# Editing a minibinder against LrpC

The target is the HTH-type transcriptional regulator LrpC.

Target sequence: MNAATFESKPIWDATDWLLLEALQQDARLGYAELGRKVKLSPPAVAERVKRLEEAGVIAGYRAVLNPRKLGYEIDAMIRLRCDGGICARVGVLVADIPEVLDCRRLAGEDSALLRVVAMSIAHLETVLDRLLKIHPSISTTTLVVLQTPHENRPLTRGMWNTARALLDE

Starting binder: MSENLRVRIVNPSDDPSAEYLKAFRIAIDVLRRMIRRGKDARRHSFEVLDSDGKVVRIEAEDVD

Structure prediction before any mutation:
């Protein structure tokens, strides 16, 4: 049995990083094209990508949509505050509100940070009303997003190496 | 509870920039709409950043 082929090396080598960087730029790249970039056969690329997926380093693949191109002219961050008894459930309770694209539970005075999109003033009011109906202790502070210069920028080997060097200090 | 709410602007700005005015108008219009419709507007607030980085807070308060 060839089980010994799994080496106890550093978790992610240079080839893994070349694949991750390429896939973060264009996830539709085929294994043949990726293989040319990293000098591996398509089956060898597939094996490495599978390991990255199984380890959870690649968390998923999806099309990224631009909400403004779909008519969502309002983009907002909402700081949501509530009393302690409900705070642990905020993520579950907002899951039924499809306009909430992101929910992050926070330590501190704000219980969660939500990203919300809306097509109009009336639409945003409807979302805010639904948030209040979850529980009487909920209050919100809304910040209208003026622009998003970038988001979800790639993680790179250079950045990773720099950060890891600091762990040794 | 009555319709005795008004919009309050904390730390107001004279910024004429289109970006600030757009965000400010959204905040005002949402809160005014809530007040007209009898919603509990006190539980919402907005924060809008002007072009100099000044934070303007928009909220609802009771009319005296």
């Amino acid at each position: 049995m060839n089980a010994a082929t799994f080496e106890s090396k550093p978790i992610w080598d240079a080839t893994d990083w070349l694949l991750l960087e390429a896939l973060q730029q264009d996830a539709r790249l085929g294994y043949a094209e990726l293989g040319r970039k990293v000098k591996l056969s398509p089956p060898a690329v597939a094996e490495r990508v599978k390991r990255l997926e199984e380890a959870g380093v690649i968390a998923g693949y999806r099309a990224v949509l631009n909400p403004r191109k779909l008519g969502y002219e309002i983009d907002a961050m909402i700081r949501l505050r509530c009393d302690g008894g409900i705070c642990a459930r905020v993520g579950v309770l907002v899951a039924d509100i499809p306009e909430v694209l992101d929910c992050r539970r926070l330590a501190g005075e704000d219980s969660a940070l939500l990203r919300v999109v809306a097509m109009s003033i009336a639409h945003l009011e409807t979302v805010l009303d639904r948030l209040l109906k979850i529980h009487p202790s909920i209050s919100t502070t809304t910040l209208v997003v003026l622009q998003t210069p970038h988001e979800n920028r790639p993680l790179t080997r250079g950045m990773w190496n720099t950060a890891r060097a600091l762990l040794d200090e | 509870m009555s319709e005795n709410l008004r919009v309050r602007i904390v730390n107001p700005s004279d910024d004429p920039s289109a970006e600030y005015l757009k965000a400010f108008r959204i905040a005002i219009d949402v809160l005014r709409r809530m007040i007209r419709r009898g919603k509990d507007a006190r539980r919402h607030s907005f924060e809008v950043l002007d072009s100099d980085g000044k934070v303007v807070r928009i909220e609802a308060e009771d009319v005296d």

Every structure and binding outcome here is computed, and none has been measured.

## The binder's second strand and its neighbors

Round one is Asp40→Glu + Ser45→Ala. Asp40, in a loop, grazes target Leu132, while Ser45, on the second strand, hydrogen-bonds to target Thr140, Thr141 and Thr142. Scoring the pair suggests essentially unchanged binding, so the starting design remains the running best. Glu40 still grazes Leu132, and Ala45 keeps only the backbone pairing with Thr140 and Thr142, so the serine hydroxyl looks dispensable.

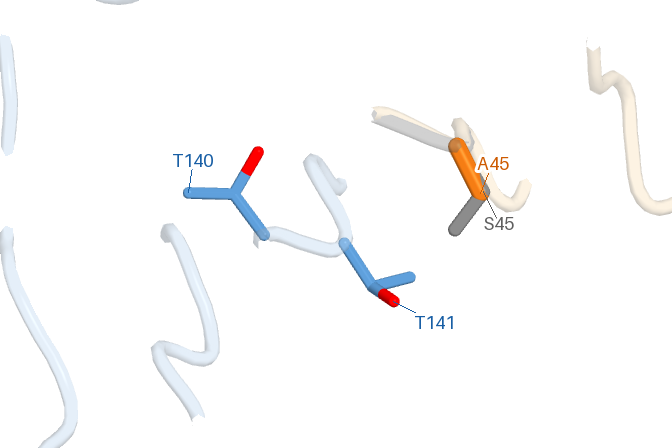
Ser45→Ala beside target Thr140 and Thr141, with the old side chain gray, the new one orange and target residues blue. Dashes in these pictures mark polar contacts in a single prediction; the text follows the consensus of the predictions, so the two can differ.

Next is Arg33→Trp + Phe46→Val. Arg33, on the binder's first helix, rests against target Ala122 and forms a salt bridge with Glu125; Phe46, on the strand, contacts target Leu124 and Thr142. Against the running best, this likely loses badly on binding. No reliable bound arrangement emerges, so there are no new contacts to read. Losing the charge, the aromatic packing or both could be responsible.

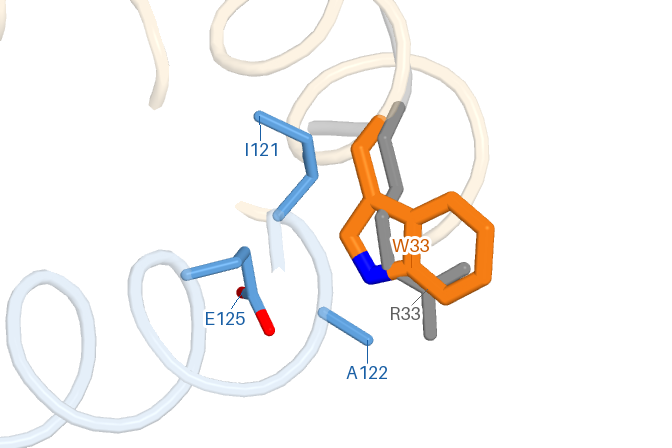
Arg33→Trp with target Ile121, Ala122 and Glu125.

Round three combines Arg37→Lys + Arg43→Ser + Glu47→Arg. Arg37 forms a salt bridge with target Glu125, and Glu47 with target Arg79. Arg43 hydrogen-bonds to the target backbone at Leu132, His135, Pro136 and Ile138. This variant, set against the running best, is a weaker predicted binder. Lys37 preserves its bridge, but Ser43 loses those side-chain hydrogen bonds and Arg47 puts a positive charge beside Arg79, making these two the likelier culprits.

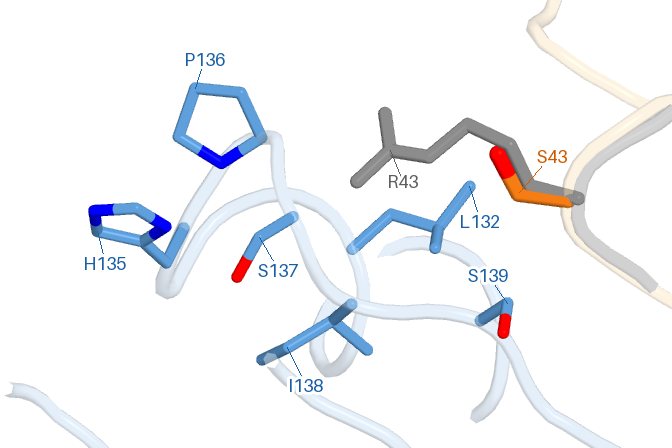
Arg43→Ser with target Leu132 and the stretch from His135 to Ser139.

Val48→Ile + Asp52→Ser changes a strand residue and a loop residue, neither in sustained contact with the target. In terms of predicted binding, it is neither a gain nor a loss, and is not kept. The replacements also stay clear of the target, which probably explains the tie, although binder Lys22 picks up a hydrogen bond to the backbone of target Glu73.

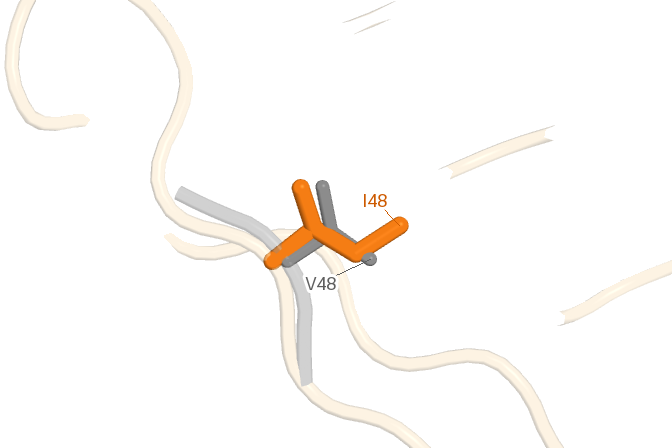
Val48→Ile, with no target residue near enough to draw.

## Where helix and strand meet the target's hydrophobic patch

Round five is Ala18→Pro + Val30→Thr, both on the helix. Ala18 has no lasting target contact, and Val30 sits against target Ile121 and Leu124. Scoring suggests better binding, and this becomes the running best. Thr30 contacts Leu124 and Glu125, so its hydroxyl may suit the border between greasy and charged surface. Pro18 stays off the target but might steady the start of the helix; either edit could be responsible.

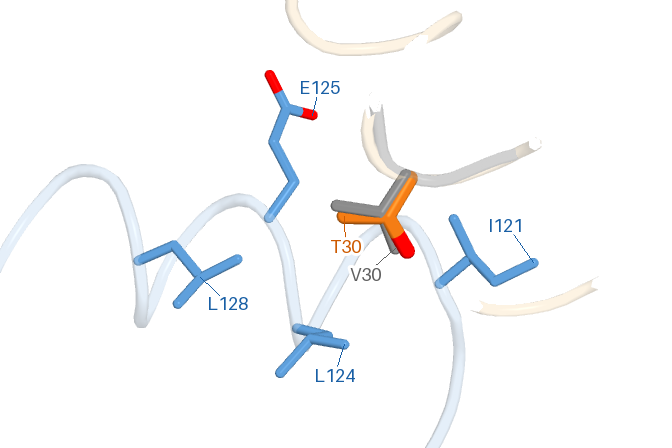
Val30→Thr among target Ile121, Leu124, Glu125 and Leu128.

In Glu19→Asn + Phe46→Trp, the outgoing glutamate leans on target Leu146 and the phenylalanine on Leu124 and Thr142. Against the running best, the pair likely loses on binding. Trp46 reaches further, adding target Leu128 and Val144, while Asn19 only brushes Leu146. The extra ring contacts evidently do not guarantee a gain: tryptophan may fit awkwardly, or the shorter residue at 19 may be the cost.

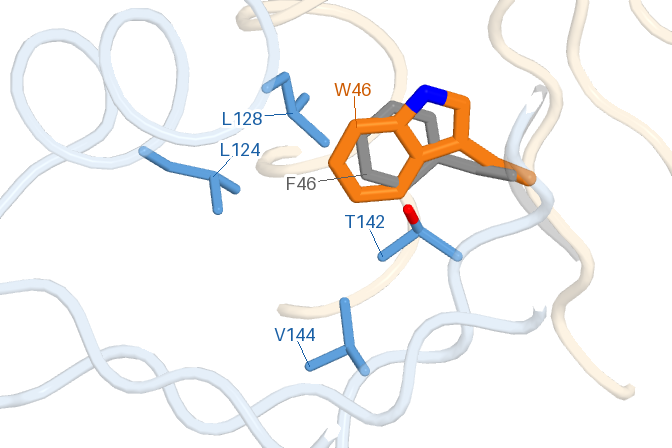
Phe46→Trp among target Leu124, Leu128, Thr142 and Val144.

Arg37→Tyr + Phe46→Val replaces the arginine bridging to target Glu125 and the ring lying on target Leu124 and Thr142. The variant is predicted to be a much weaker binder than the running best. Tyr37 hardly reaches Glu125, and Val46 keeps Thr142 but loses Leu124. Both rounds containing Val46 fare very poorly, which suggests valine is too short here, though it is never tried alone.

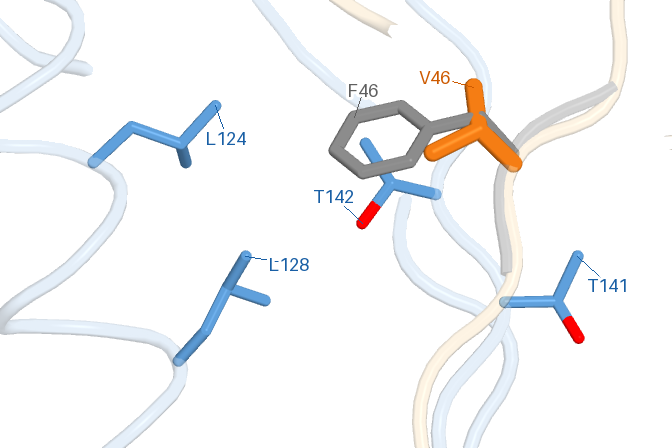
Phe46→Val with target Leu124, Leu128, Thr141 and Thr142.

Round eight tries Asp29→Ser + His44→Asn. Asp29 touches target Ile121; His44, on the strand, lies against target Leu128, Leu132 and Thr140 and hydrogen-bonds to that threonine. For predicted binding, this is level with the running best, which stays. Ser29 still touches Ile121, and Asn44 retains both leucines and the hydrogen bond, so a smaller polar group seems able to do histidine's job.

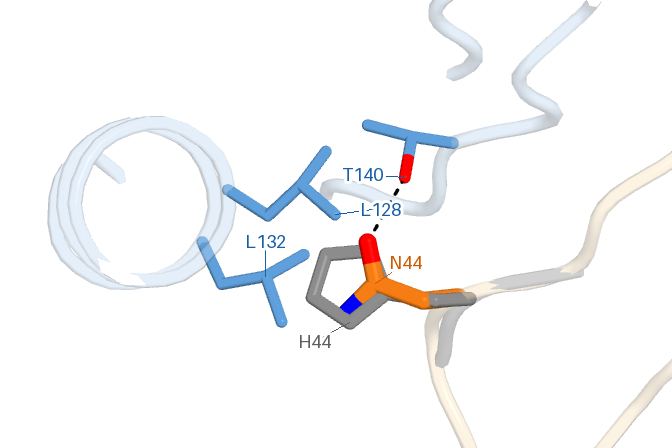
His44→Asn with target Leu128, Leu132 and Thr140.

Next comes Ala23→Gly + Ser45→Met. Ala23, on the helix, nestles against target Val144, and Ser45 hydrogen-bonds to target Thr141 alongside its backbone pairing. Scoring these edits suggests poorer binding. Gly23 nearly loses Val144, while Met45 keeps the pairing and trades the hydrogen bond for packing on Thr141. Glycine removes a methyl group and tends to loosen helices, a plausible cause, though methionine may contribute.

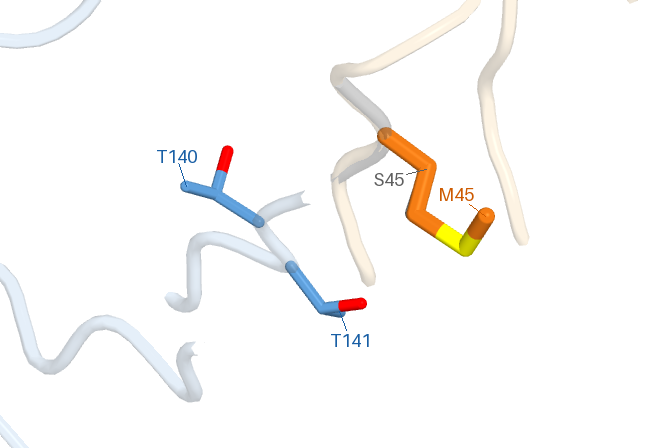
Ser45→Met beside target Thr140 and Thr141.

Arg33→His + His44→Trp alters the arginine on target Ala122 and Glu125 and the histidine on target Leu128, Leu132 and Thr140. Against the running best, it likely loses by a wide margin. The prediction settles on no dependable complex. That also happened with the earlier Arg33 replacement, hinting that its long, charged side chain matters, but tryptophan could equally be crowding position 44.

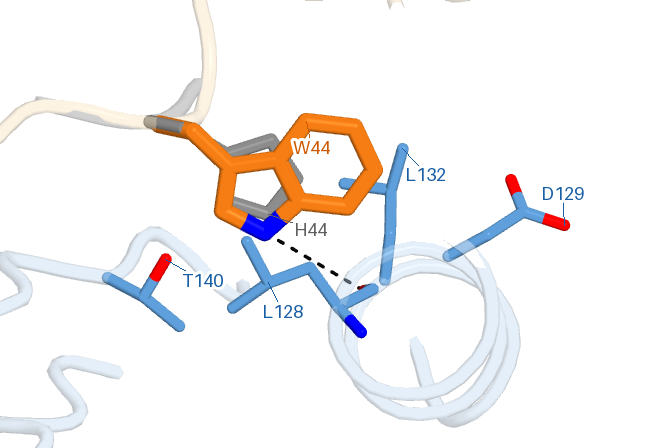
His44→Trp with target Leu128, Asp129, Leu132 and Thr140.

Round eleven is Ile26→Tyr + Ser45→Leu. Ile26, on the helix, contacts target Ile74 and Val144, and Ser45 has its hydrogen bond to target Thr141. This variant comes out as a weaker predicted binder than the running best. Tyr26 adds target Ile121, and Leu45 lies against Thr141 with the backbone pairing intact. The contacts alone do not explain the drop, although Leu45 and Met45 both appearing in losing variants argues tentatively against bulk there.

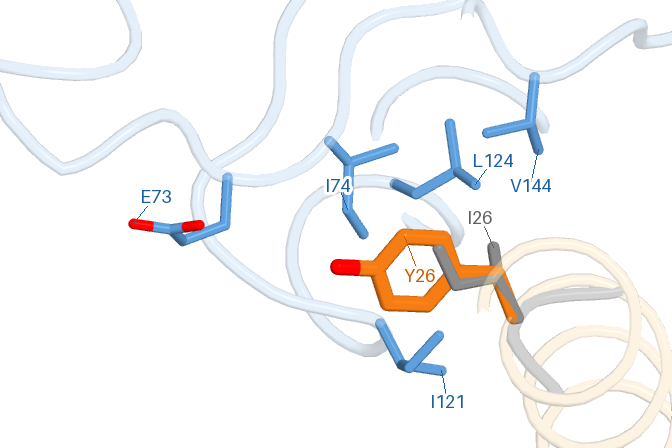
Ile26→Tyr among target Glu73, Ile74, Ile121, Leu124 and Val144.

## Polar contacts and the interface rim

In Arg37→His + His44→Ser, the arginine starts out bridged to target Glu125, and the histidine covers target Leu128 and Leu132 while bonding to Thr140. In terms of predicted binding, this is an improvement, and both edits carry forward. His37 hydrogen-bonds to Glu125, and Ser44 keeps just the Thr140 bond. Meanwhile binder Lys39 gains a salt bridge to Glu125, Phe46 reaches Leu128, and Ile26 regains target Ile121. Smaller side chains may let these neighbors settle in, though the edits cannot be credited separately.

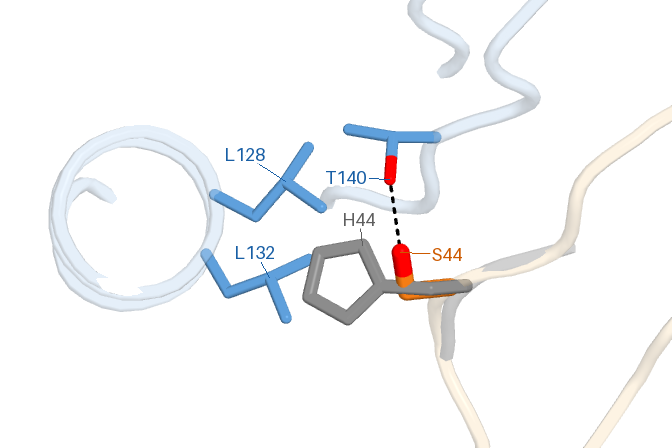
His44→Ser with target Leu128, Leu132 and Thr140.

Arg25→Leu + Met34→Gln + Glu47→Gln follows. Arg25 skims target Ile121, Met34 presses on target Glu125 and Leu128, and Glu47 forms the salt bridge to target Arg79. Scoring the trio suggests poorer binding. Leu25 remains marginal, Gln34 makes only glancing contacts, and Gln47 offers Arg79 a neutral hydrogen bond. Binder Ser44 also loses its bond to Thr140, and Phe46 its contact with Leu124. Looser hydrophobic packing and the missing charge pair are both plausible causes.

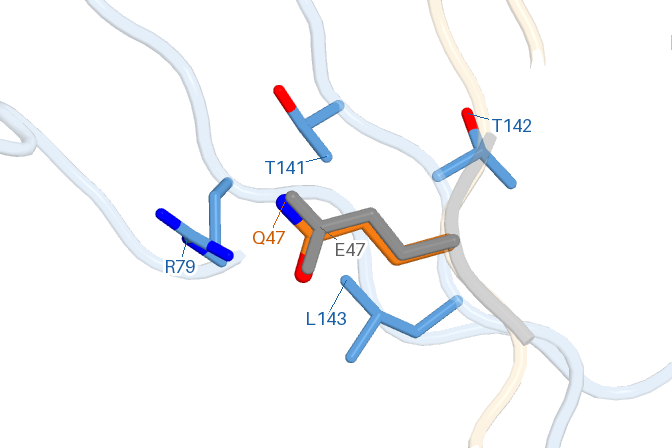
Glu47→Gln with target Arg79, Thr141, Thr142 and Leu143.

Round fourteen is Met1→Asn + Lys22→Tyr. Met1 has no persistent target contact, and Lys22 only just reaches target Glu73. Against the running best, the pair likely ties on binding and is dropped. Asn1 stays away, while Tyr22 hydrogen-bonds to the Glu73 backbone and touches target Val144. These rim contacts apparently add little.

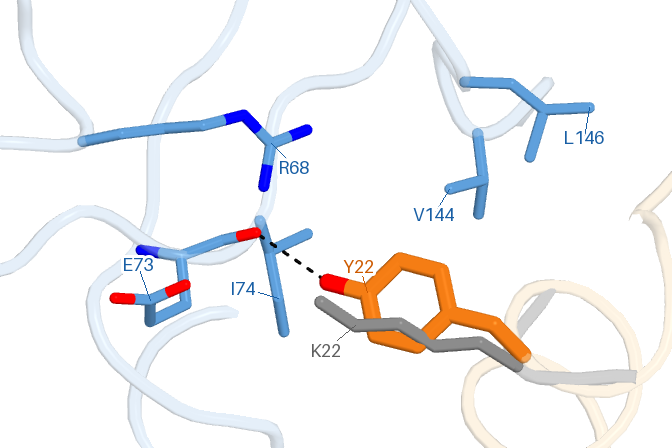
Lys22→Tyr with target Arg68, Glu73, Ile74, Val144 and Leu146.

Next is Pro16→Lys + Asp29→Glu + Ser45→Thr. Pro16 sits in a loop off the interface, Asp29 touches target Ile121, and Ser45 bonds to target Thr141 while pairing with Thr140 and Thr142. The variant is predicted to bind more strongly and takes over as the running best. Lys16 makes no lasting contact, Glu29 stays on Ile121, and Thr45 keeps only the backbone pairing. The contacts do not account for the gain; glutamate's greater preference for helices is one possible contribution.

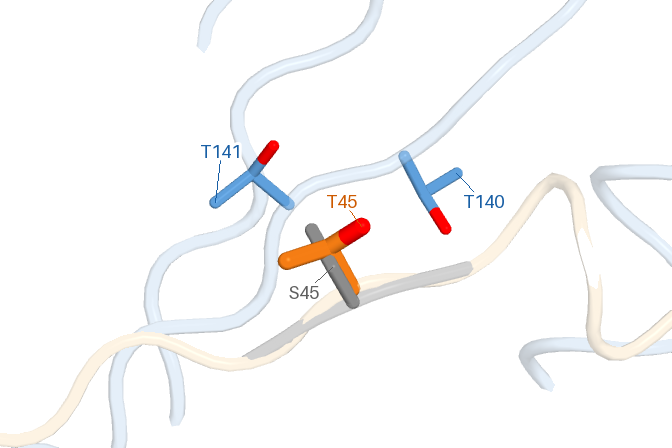
Ser45→Thr beside target Thr140 and Thr141.

## The binder's loops

Arg25→Glu + Arg43→Tyr changes the helix arginine skimming target Ile121 and the loop arginine bonded to the target backbone from Leu132 to Ile138. For predicted binding, it is a step backward from the running best. Glu25 remains peripheral. Tyr43 keeps contact with target Ser139 and backbone pairing with Thr140, but loses the side-chain hydrogen bonds. As with Ser43, the likely problem is that it cannot match arginine's ability to donate to several backbone carbonyls at once.

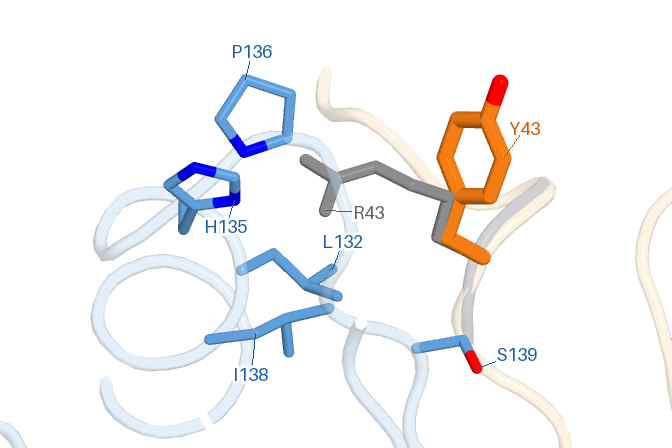
Arg43→Tyr with target Leu132, His135, Pro136, Ile138 and Ser139.

Asn11→Ala + Asp52→Ala edits loop residues that make no regular contact with the target. Scoring suggests about the same binding, so the running best stands. Neither alanine engages the target, consistent with these positions mattering little to the interface.

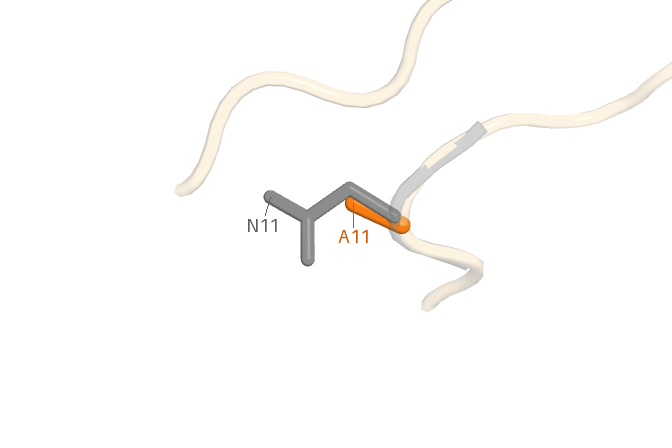
Asn11→Ala, with no target residue close enough to show.

## What LrpC wants from a binder

The best design carries Pro16→Lys + Ala18→Pro + Asp29→Glu + Val30→Thr + Arg37→His + His44→Ser + Ser45→Thr. It has a confidently modelled interface and far better predicted binding than the start.

Final binder: MSENLRVRIVNPSDDKSPEYLKAFRIAIETLRRMIRHGKDARRSTFEVLDSDGKVVRIEAEDVD

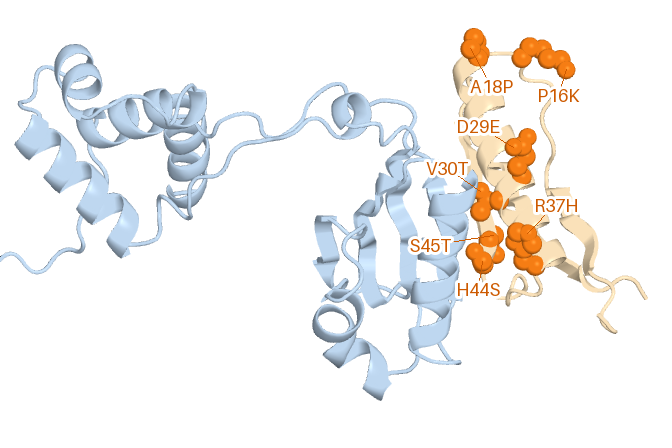
The final complex, with the target pale blue, the binder pale orange and side chains that differ from the start as orange spheres.

The predictions favor a binder strand that pairs with the target backbone at Thr140 and Thr142, with small polar residues at binder positions 44 and 45. They favor moderately sized hydrophobic groups: Ala23 and Ile26 against the target's Ile74, Ile121 and Val144 patch, and Met34 and Phe46 against its Leu124 and Leu128 patch, with Thr30 at the polar edge.

Around that core, the models favor binder Arg43 for the target backbone from Leu132 to Ile138, Glu47 opposite target Arg79, and Arg33, His37 and Lys39 around target Glu125, with Lys39 also reaching Asp129.

Because edits always come in groups, the warnings are inferences. The predictions disfavor replacing Arg33 or Arg43, removing the negative charge at 47, swapping Phe46 for valine or tryptophan, putting glycine at 23 or glutamine at 34, and adding bulk at 26, 44 or 45.